The target was RuvA from Gammaproteobacteria, a subunit of the complex that drives Holliday junction branch migration. The binder was a 73-residue minibinder.

Target sequence: MIGRLRGIIIEKQPPLVLIEVGGVGYEVHMPMTCFYELPEAGQEAIVFTHFVVREDAQLLYGFNNKQERTLFKELIKTNGVGPKLALAILSGMSAQQFVNAVEREEVGALVKLPGIGKKNRERLIVEMKDRFKGLHGDSLYASRRSGAHVSCQPGDRRC

Starting binder: PSEEERFIERVVRELRRAVRYLRSFGFSAEYIRNFVYHYLRHRLRGRGIRFEIKLEDDGITVKIGDREYVILQ

The two are predicted to dock like this:
Amino acid sequence: MIGRLRGIIIEKQPPLVLIEVGGVGYEVHMPMTCFYELPEAGQEAIVFTHFVVREDAQLLYGFNNKQERTLFKELIKTNGVGPKLALAILSGMSAQQFVNAVEREEVGALVKLPGIGKKNRERLIVEMKDRFKGLHGDSLYASRRSGAHVSCQPGDRRC
Amino acid sequence: PSEEERFIERVVRELRRAVRYLRSFGFSAEYIRNFVYHYLRHRLRGRGIRFEIKLEDDGITVKIGDREYVILQ
């Protein structure tokens, strides 16, 4: 539903940023590796969002590019990984670092996450590697020879 | 306080909030120290403000200019 916000940063209260667009303030939950790339309050920002609607909440999760958002969306589809844990994962390592660890099947490169032991990190790699195949690389850091259209670096606002 | 001092205080408040958030997940002090480094590097880089980080007995203290700030006890 809400996929992108272009507005003025009103305040930064990690993990939340308040972004004003046309007089409407949006509270956006961001992974810390995305959050600290934001400009100062008072400046314009573009964030890509994933909008979650529940009976008791309406939540926006924010990212600097589409690849980070796609990774988040795939993480929360994984058994035992909800939005809270996905934010923790992407706060502990960048999206690029996570994708590299999964593609290289490097369990030791993953963040030691509370409540997720070595066995579950191994399972996460297998499941996420399979999900990356389903995406065919179009939405992640999978780069063909050019790579520019599909691969977005943190902070790239035009992806 | 100077404009630079106000900026540093704002960054320290943000950093403390971020660290509390990360601690709520149970991340180790060593892991959080690495986060603190990257956070400060990104936030202070454009102003040429130097910083040092101390990790002692799972506590984290940051020195910015002439002042020290407790980030994690």

The target site ran from a charged end at K12, E37 and E40, across a nonpolar patch of P14, P15, M32 and Y36, to A88, G92, V111 and L113. The binder faced it with two helices and the loop between them. All structures and effects on binding described here were computed, and none was measured.

## Mutant 1

F25N/Y39F was predicted to bind better than the starting design. At the end of the binder's first helix, F25 had touched target K84 and A88, while the smaller N25 kept only A88. In the second helix, F39 lay against target Y36 as the tyrosine had, so that contact needed no hydroxyl.

Elsewhere, binder E14 gained a salt bridge to target K12, and binder L22 and F27 reached target M32 and S91, respectively, although binder Y31 lost target V111. The smaller side chain may have let the binder settle closer, but neither substitution was tested alone. Both were kept.

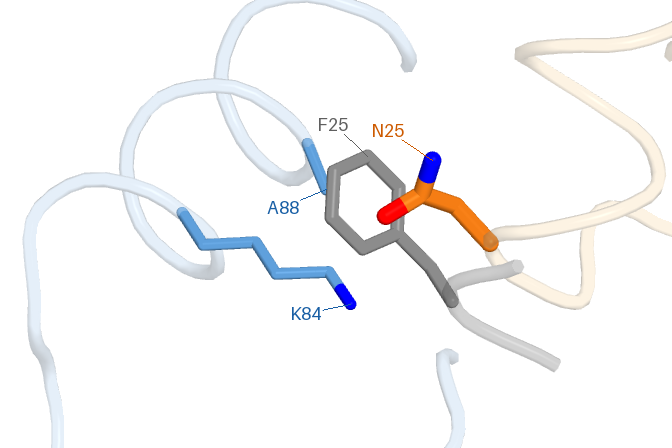
F25N beside target K84 and A88, with the old side chain in gray, the new one in orange and target residues in blue. These views use one predicted model apiece and draw its polar contacts as dashes; the description keeps to bonds found in a majority of the models.

## Mutant 2

R17G/Y31F was computed to be favorable and became the best design so far. Binder R17, in the first helix, had rested on target Q13 and P14, whereas glycine only grazed P14. In the second helix, F31 stayed against target G92 but could not make the tyrosine's hydrogen bond to the S91 backbone. These lost contacts did not explain the gain, though they suggested that neither the arginine nor the hydroxyl was essential.

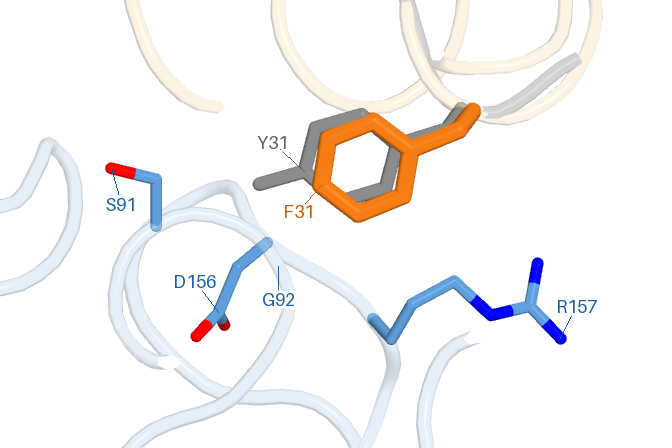
Y31F with target S91, G92, D156 and R157.

## Mutant 3

F35Y/V70P was predicted to bind far worse and was dropped. In the binder's second helix, Y35 kept the phenylalanine's contact with target M32 and added Y36, while binder R10 gained a salt bridge to target E40. Position 70, in the binder's third strand, had no lasting target contact as either residue. Nothing in these contacts accounted for the loss. Proline lacks the backbone NH used in strand pairing, so a disturbed binder fold was a plausible cause.

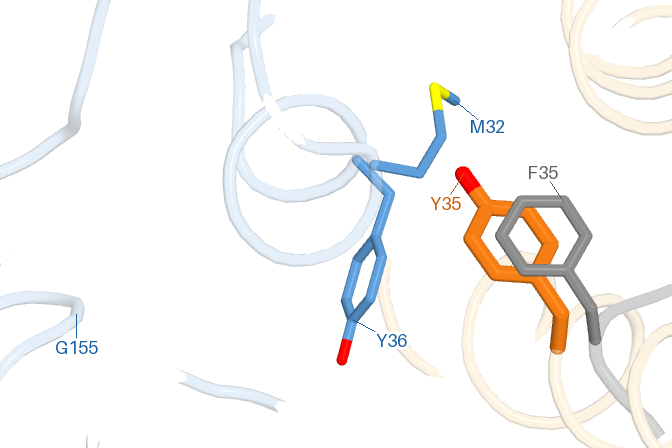
F35Y with target M32, Y36 and G155.

## Mutant 4

With Y21F/F35Y, predicted binding was about the same, and the best design so far stood. In the binder's first helix, F21 retained the tyrosine's contacts with target P15 and M32 and added L87, consistent with a nonpolar patch that mainly needed the ring. Binder Y35 stayed on target M32. Binder F31 gained target K112, while binder F27 lost A88. Since tyrosine at 35 was tolerated here, V70P became the likelier cause of the previous loss.

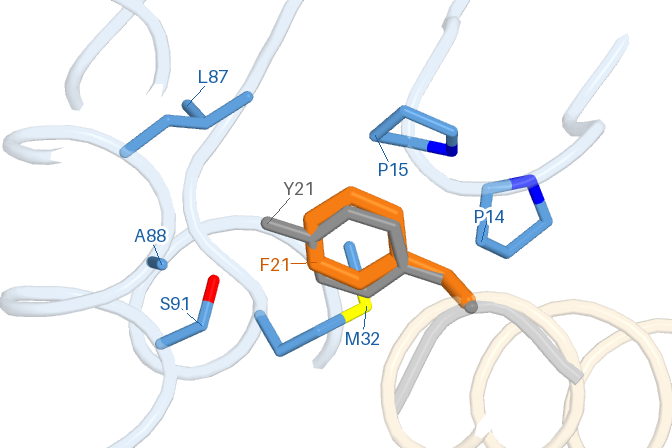
Y21F among target P14, P15, M32, L87, A88 and S91.

## Mutant 5

F27R/F31L was computed to be strongly unfavorable and was not kept. From the binder's loop, F27 had covered target A88, S91, G92 and L113. Arginine hydrogen-bonded to the A88 backbone but otherwise touched only L113. Binder L31 still met target G92, and binder E14 lost its packing against target P14 and F35. Placing a charge on the largely nonpolar surface under the loop probably cost more than the hydrogen bond returned, although the leucine may have contributed.

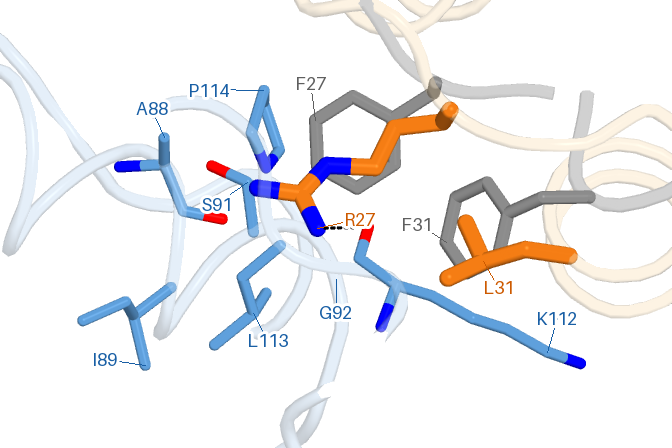
F27R and F31L near target A88, S91, G92 and L113.

## Mutant 6

F31D/F35Y was predicted to bind better, and both substitutions entered the best design so far. Binder D31 gave up the ring's contact with target G92 and only brushed V111. Binder Y35 now hydrogen-bonded to the backbone of target M32 while lying against M32 and Y36. Binder R10 paired with target E40, L22 reached target S91 and F27 reached target V111, though binder E14 lost target P14.

F35Y had brought no gain in mutants 3 and 4, where position 31 was phenylalanine. Removing that neighboring ring may have let the tyrosine seat differently, but F31D could also have helped independently.

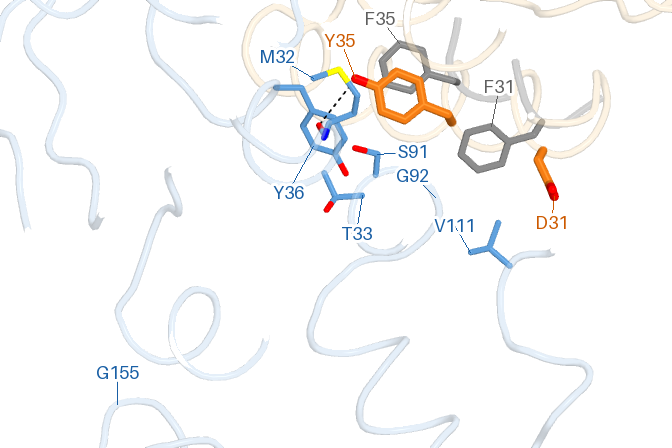
F35Y and F31D with target M32, Y36, S91, G92 and V111.

## Mutant 7

R10A/Y35H was predicted to bind worse and was set aside. Alanine in the binder's first helix could not maintain the salt bridge to target E40, and binder E14 now lay close to that like charge. Binder H35 left target M32 and Y36 to hydrogen-bond with the S91 backbone. Binder L22 and F27 both lost target S91, and F27 traded V111 for P114. Either the missing charge pair or the smaller, more polar ring could have been responsible.

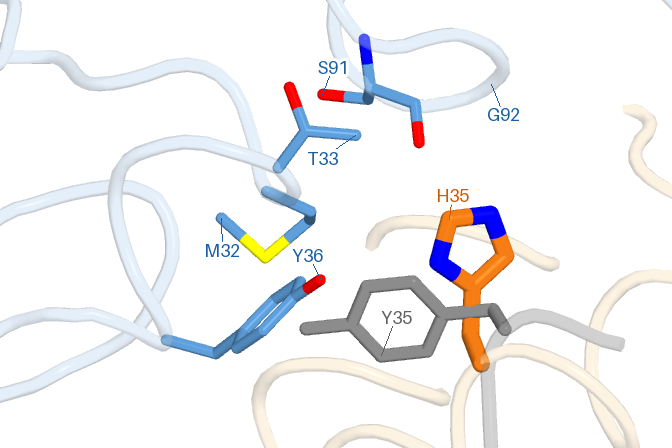
Y35H with target M32, Y36, S91 and G92.

## Mutant 8

R10L/Y21L was computed to be highly unfavorable and was discarded. No reliable binding arrangement emerged, so new contacts could not be assigned. The substitutions removed the binder's charge partner for target E40 and its ring over target P15 and M32. Alanine at 10 had still allowed a defined complex, which cast suspicion on the loss of the ring at 21 without isolating it.

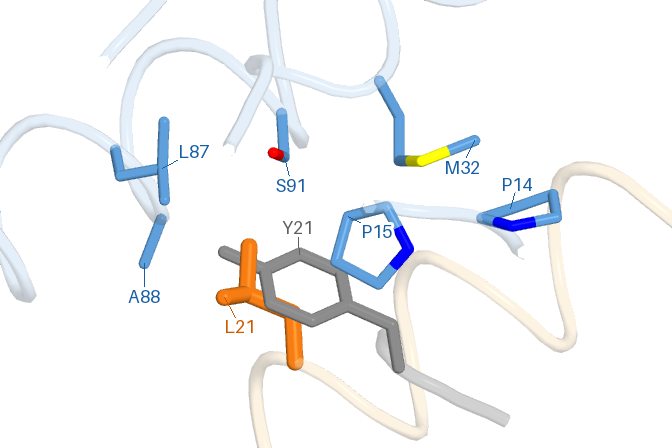
Y21L with target P14, P15, M32 and L87.

## Mutant 9

For F7H/A18I, the prediction was worse binding, and the best design so far was retained. Near the start of the binder's first helix, F7 had leaned on target E40, which histidine scarcely reached. Further along, I18 extended the alanine's contact with target P14 to M32 and F35. Binder Y21 gained target P14, but binder L22 lost target S91 and binder H42 lost target E37. The branched side chain may have wedged the surfaces apart, or the weaker contact at 7 may have mattered.

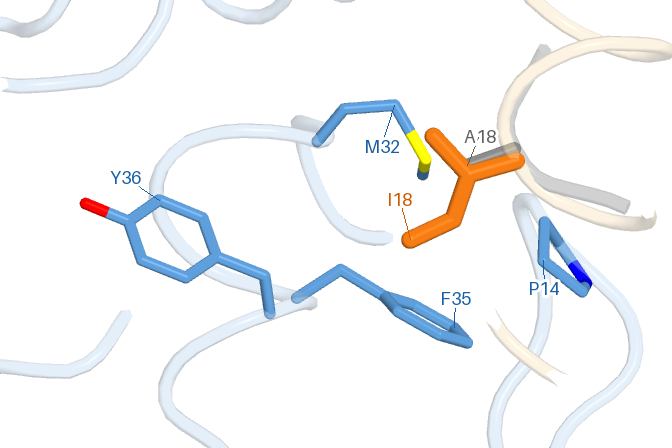
A18I with target P14, M32, F35 and Y36.

## Mutant 10

E68V/L72I was computed to be roughly neutral and was not adopted. Both positions lay in the binder's third strand, with no sustained target contact before or after. Valine and isoleucine generally suit strands, which may explain why these substitutions were tolerated when the mutant with proline at 70 was not.

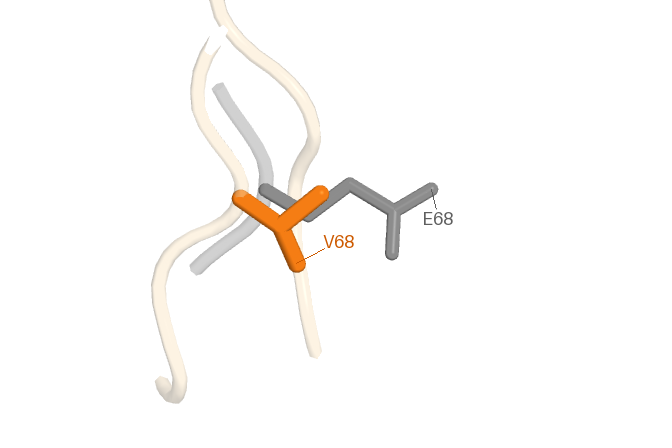
E68V, with no target residue near enough to be drawn.

## Mutant 11

F7Y/G46R left predicted binding essentially unchanged and was not carried forward. Binder Y7 rested against target E40 as phenylalanine had, suggesting that the ring made the contact and the hydroxyl added little. Position 46, in the binder's second helix, did not consistently engage the target as either glycine or arginine.

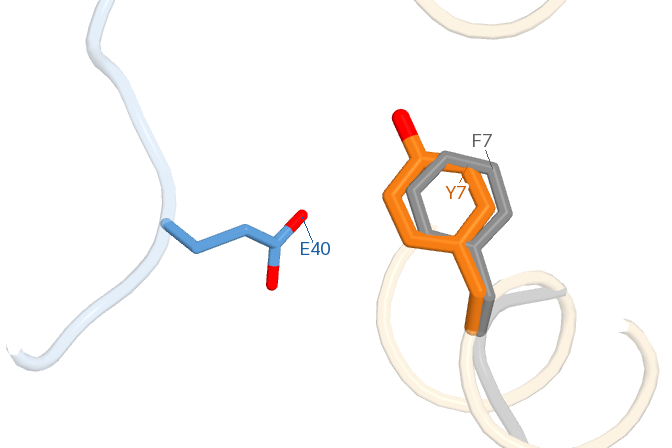
F7Y beside target E40.

## Mutant 12

Y21F/L72I was predicted to bind about as well as the best design so far, which stayed in place. Binder F21 again held target P15 and M32 and added L87, while binder I72 remained out of contact. Together with mutant 4, this suggested that the hydroxyl at 21 was dispensable and that reaching L87 offered no clear benefit.

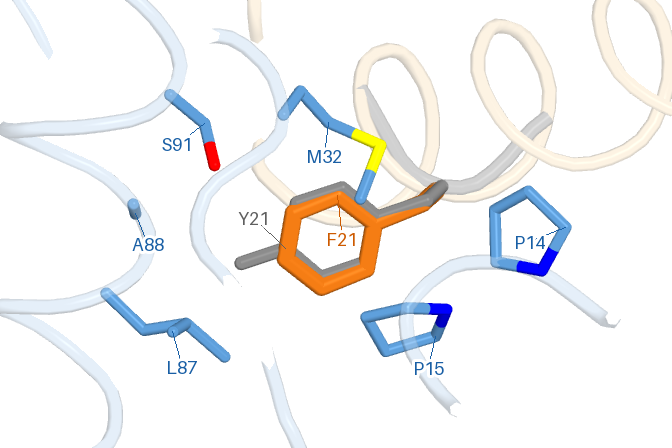
Y21F with target P15, M32, L87 and neighboring residues.

## Mutant 13

F39L/R47E was computed to make little difference and was not kept. Binder L39 preserved the contact with target Y36, so an aliphatic side chain could apparently serve there. Reversing the charge at 47, also in the second helix, removed a salt bridge to target E40. Binder R43 gained a hydrogen bond to the target Y36 backbone, and binder L22 lost target S91. The salt bridge was either of little value or offset by the new hydrogen bond.

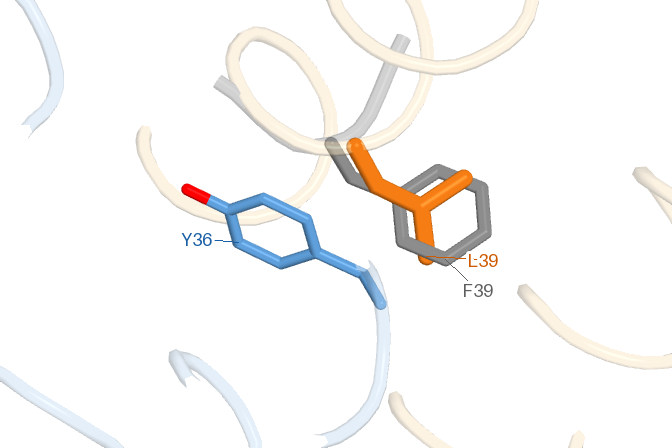
F39L against target Y36.

## Mutant 14

F27I/D31E was predicted to bind about equally well, so the best design so far was unchanged. Binder I27 touched only target L113, giving up A88, S91, G92 and V111, while binder Y21 picked up S91. Binder E31, like the aspartate, merely skimmed target V111. Isoleucine thus lost much of the ring's coverage at no evident cost, which suggested that the trouble with arginine in mutant 5 had been its charge more than the missing ring.

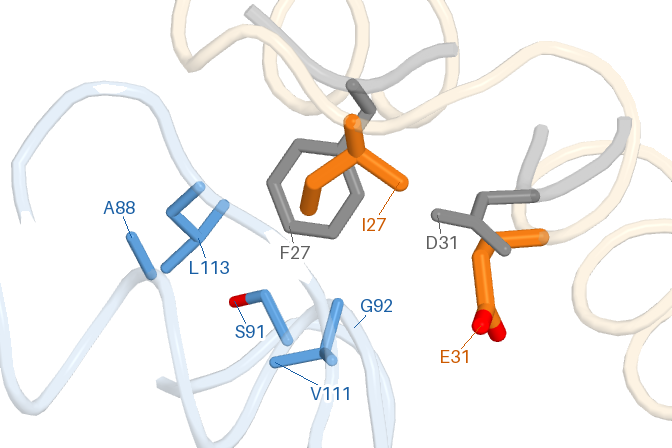
F27I and D31E with target A88, S91, G92, V111 and L113.

## Mutant 15

G26D/H42F was predicted to bind much worse and was dropped. The binder adopted a different pose. In its loop, G26 had lightly touched target P114, while aspartate made no persistent contact. In the second helix, H42 had sat against target Y36 and E37, but F42 ended up at target G108 and A109. Phenylalanine may have suited the acidic E37 less well than histidine, or the loop may have needed glycine's flexibility; the two effects could not be separated.

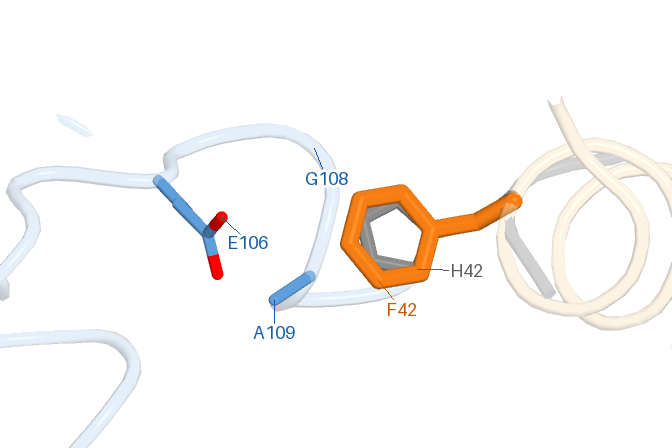
H42F with target E106, G108 and A109, with the old binder laid onto the new pose.

## Mutant 16

F7L/Y35K was computed to be unfavorable and was not retained. Binder L7 made only slight contact with target E40. Binder K35 abandoned target M32 and Y36 for G92, hydrogen-bonding to its backbone. Binder L22 lost target M32 and S91, and binder F27 exchanged target A88 for P114. As with histidine, a polar replacement at 35 found another backbone partner but left the nonpolar patch, a likely cost alongside the lost ring at 7.

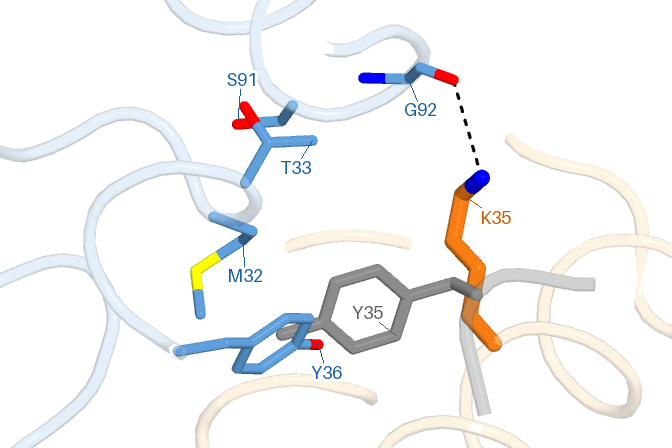
Y35K with target M32, Y36, S91 and G92.

## Mutant 17

F7Q/E14R was predicted to bind far worse and was discarded. The complex was too uncertain for its contacts to be read. Binder E14 had lain against target K12 and F35 and formed a salt bridge with K12, so arginine there would have put two positive charges together. That repulsion was a plausible cause, though glutamine also removed the binder's ring from target E40.

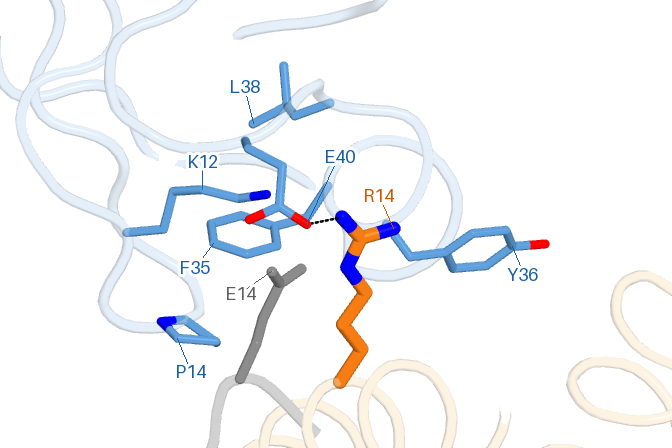
E14R with target K12, P14, F35, Y36 and E40.

## Mutant 18

F7Y/Y21L was computed to be strongly unfavorable and was not kept. Again, no dependable placement of the binder was found. Tyrosine at 7 had preserved the target E40 contact in the neutral mutant 11, whereas both mutants with Y21L lost a defined pose. The evidence therefore pointed to position 21, where leucine probably could not replace a flat ring over target P15 and M32.

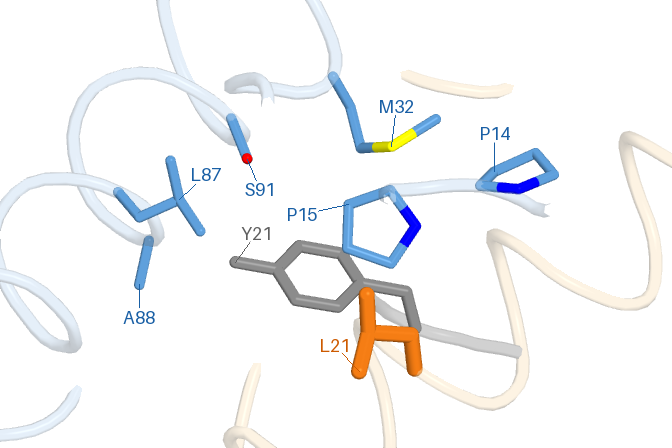
Y21L with target P14, P15, M32, L87, A88 and S91.

## What the predictions favored

The best design overall was mutant 6, which differed from the start by R17->G/F25->N/Y31->D/F35->Y/Y39->F. It was predicted to bind far better than the starting design, with a confidently modelled interface.

Final binder: PSEEERFIERVVRELRGAVRYLRSNGFSAEDIRNYVYHFLRHRLRGRGIRFEIKLEDDGITVKIGDREYVILQ

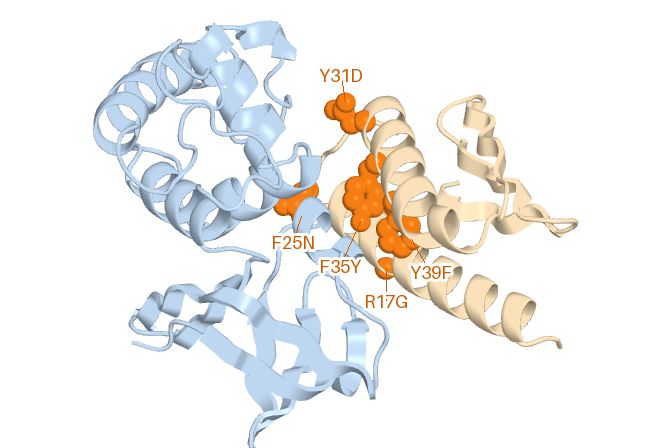
The whole final complex, with the target in pale blue, the binder in pale orange and the side chains that differ from the start as orange spheres.

The predictions favored aromatic rings on the target's central nonpolar patch: tyrosine or phenylalanine at binder 21 over target P15 and M32, and tyrosine at binder 35 on target M32 and Y36, with a hydrogen bond to the M32 backbone. Binder A18 and L22 lined the same patch. Binder 27 and 39 appeared to need nonpolar side chains, though not necessarily rings, against target L113 and Y36, respectively. Large side chains were unnecessary at binder 17, 25 and 31.

At the charged end, the favored arrangement placed binder E14 opposite target K12, R10 and a phenylalanine or tyrosine at 7 by target E40, and H42 against target Y36 and E37. The salt bridge from binder R47 seemed expendable.

Because substitutions came in pairs, these assignments remained inferences. The predictions argued most clearly against leucine at binder 21. They also disfavored designs with a positive charge at 14 or 27, histidine or lysine at 35, added bulk at 18, G26D together with H42F, or proline in the third strand.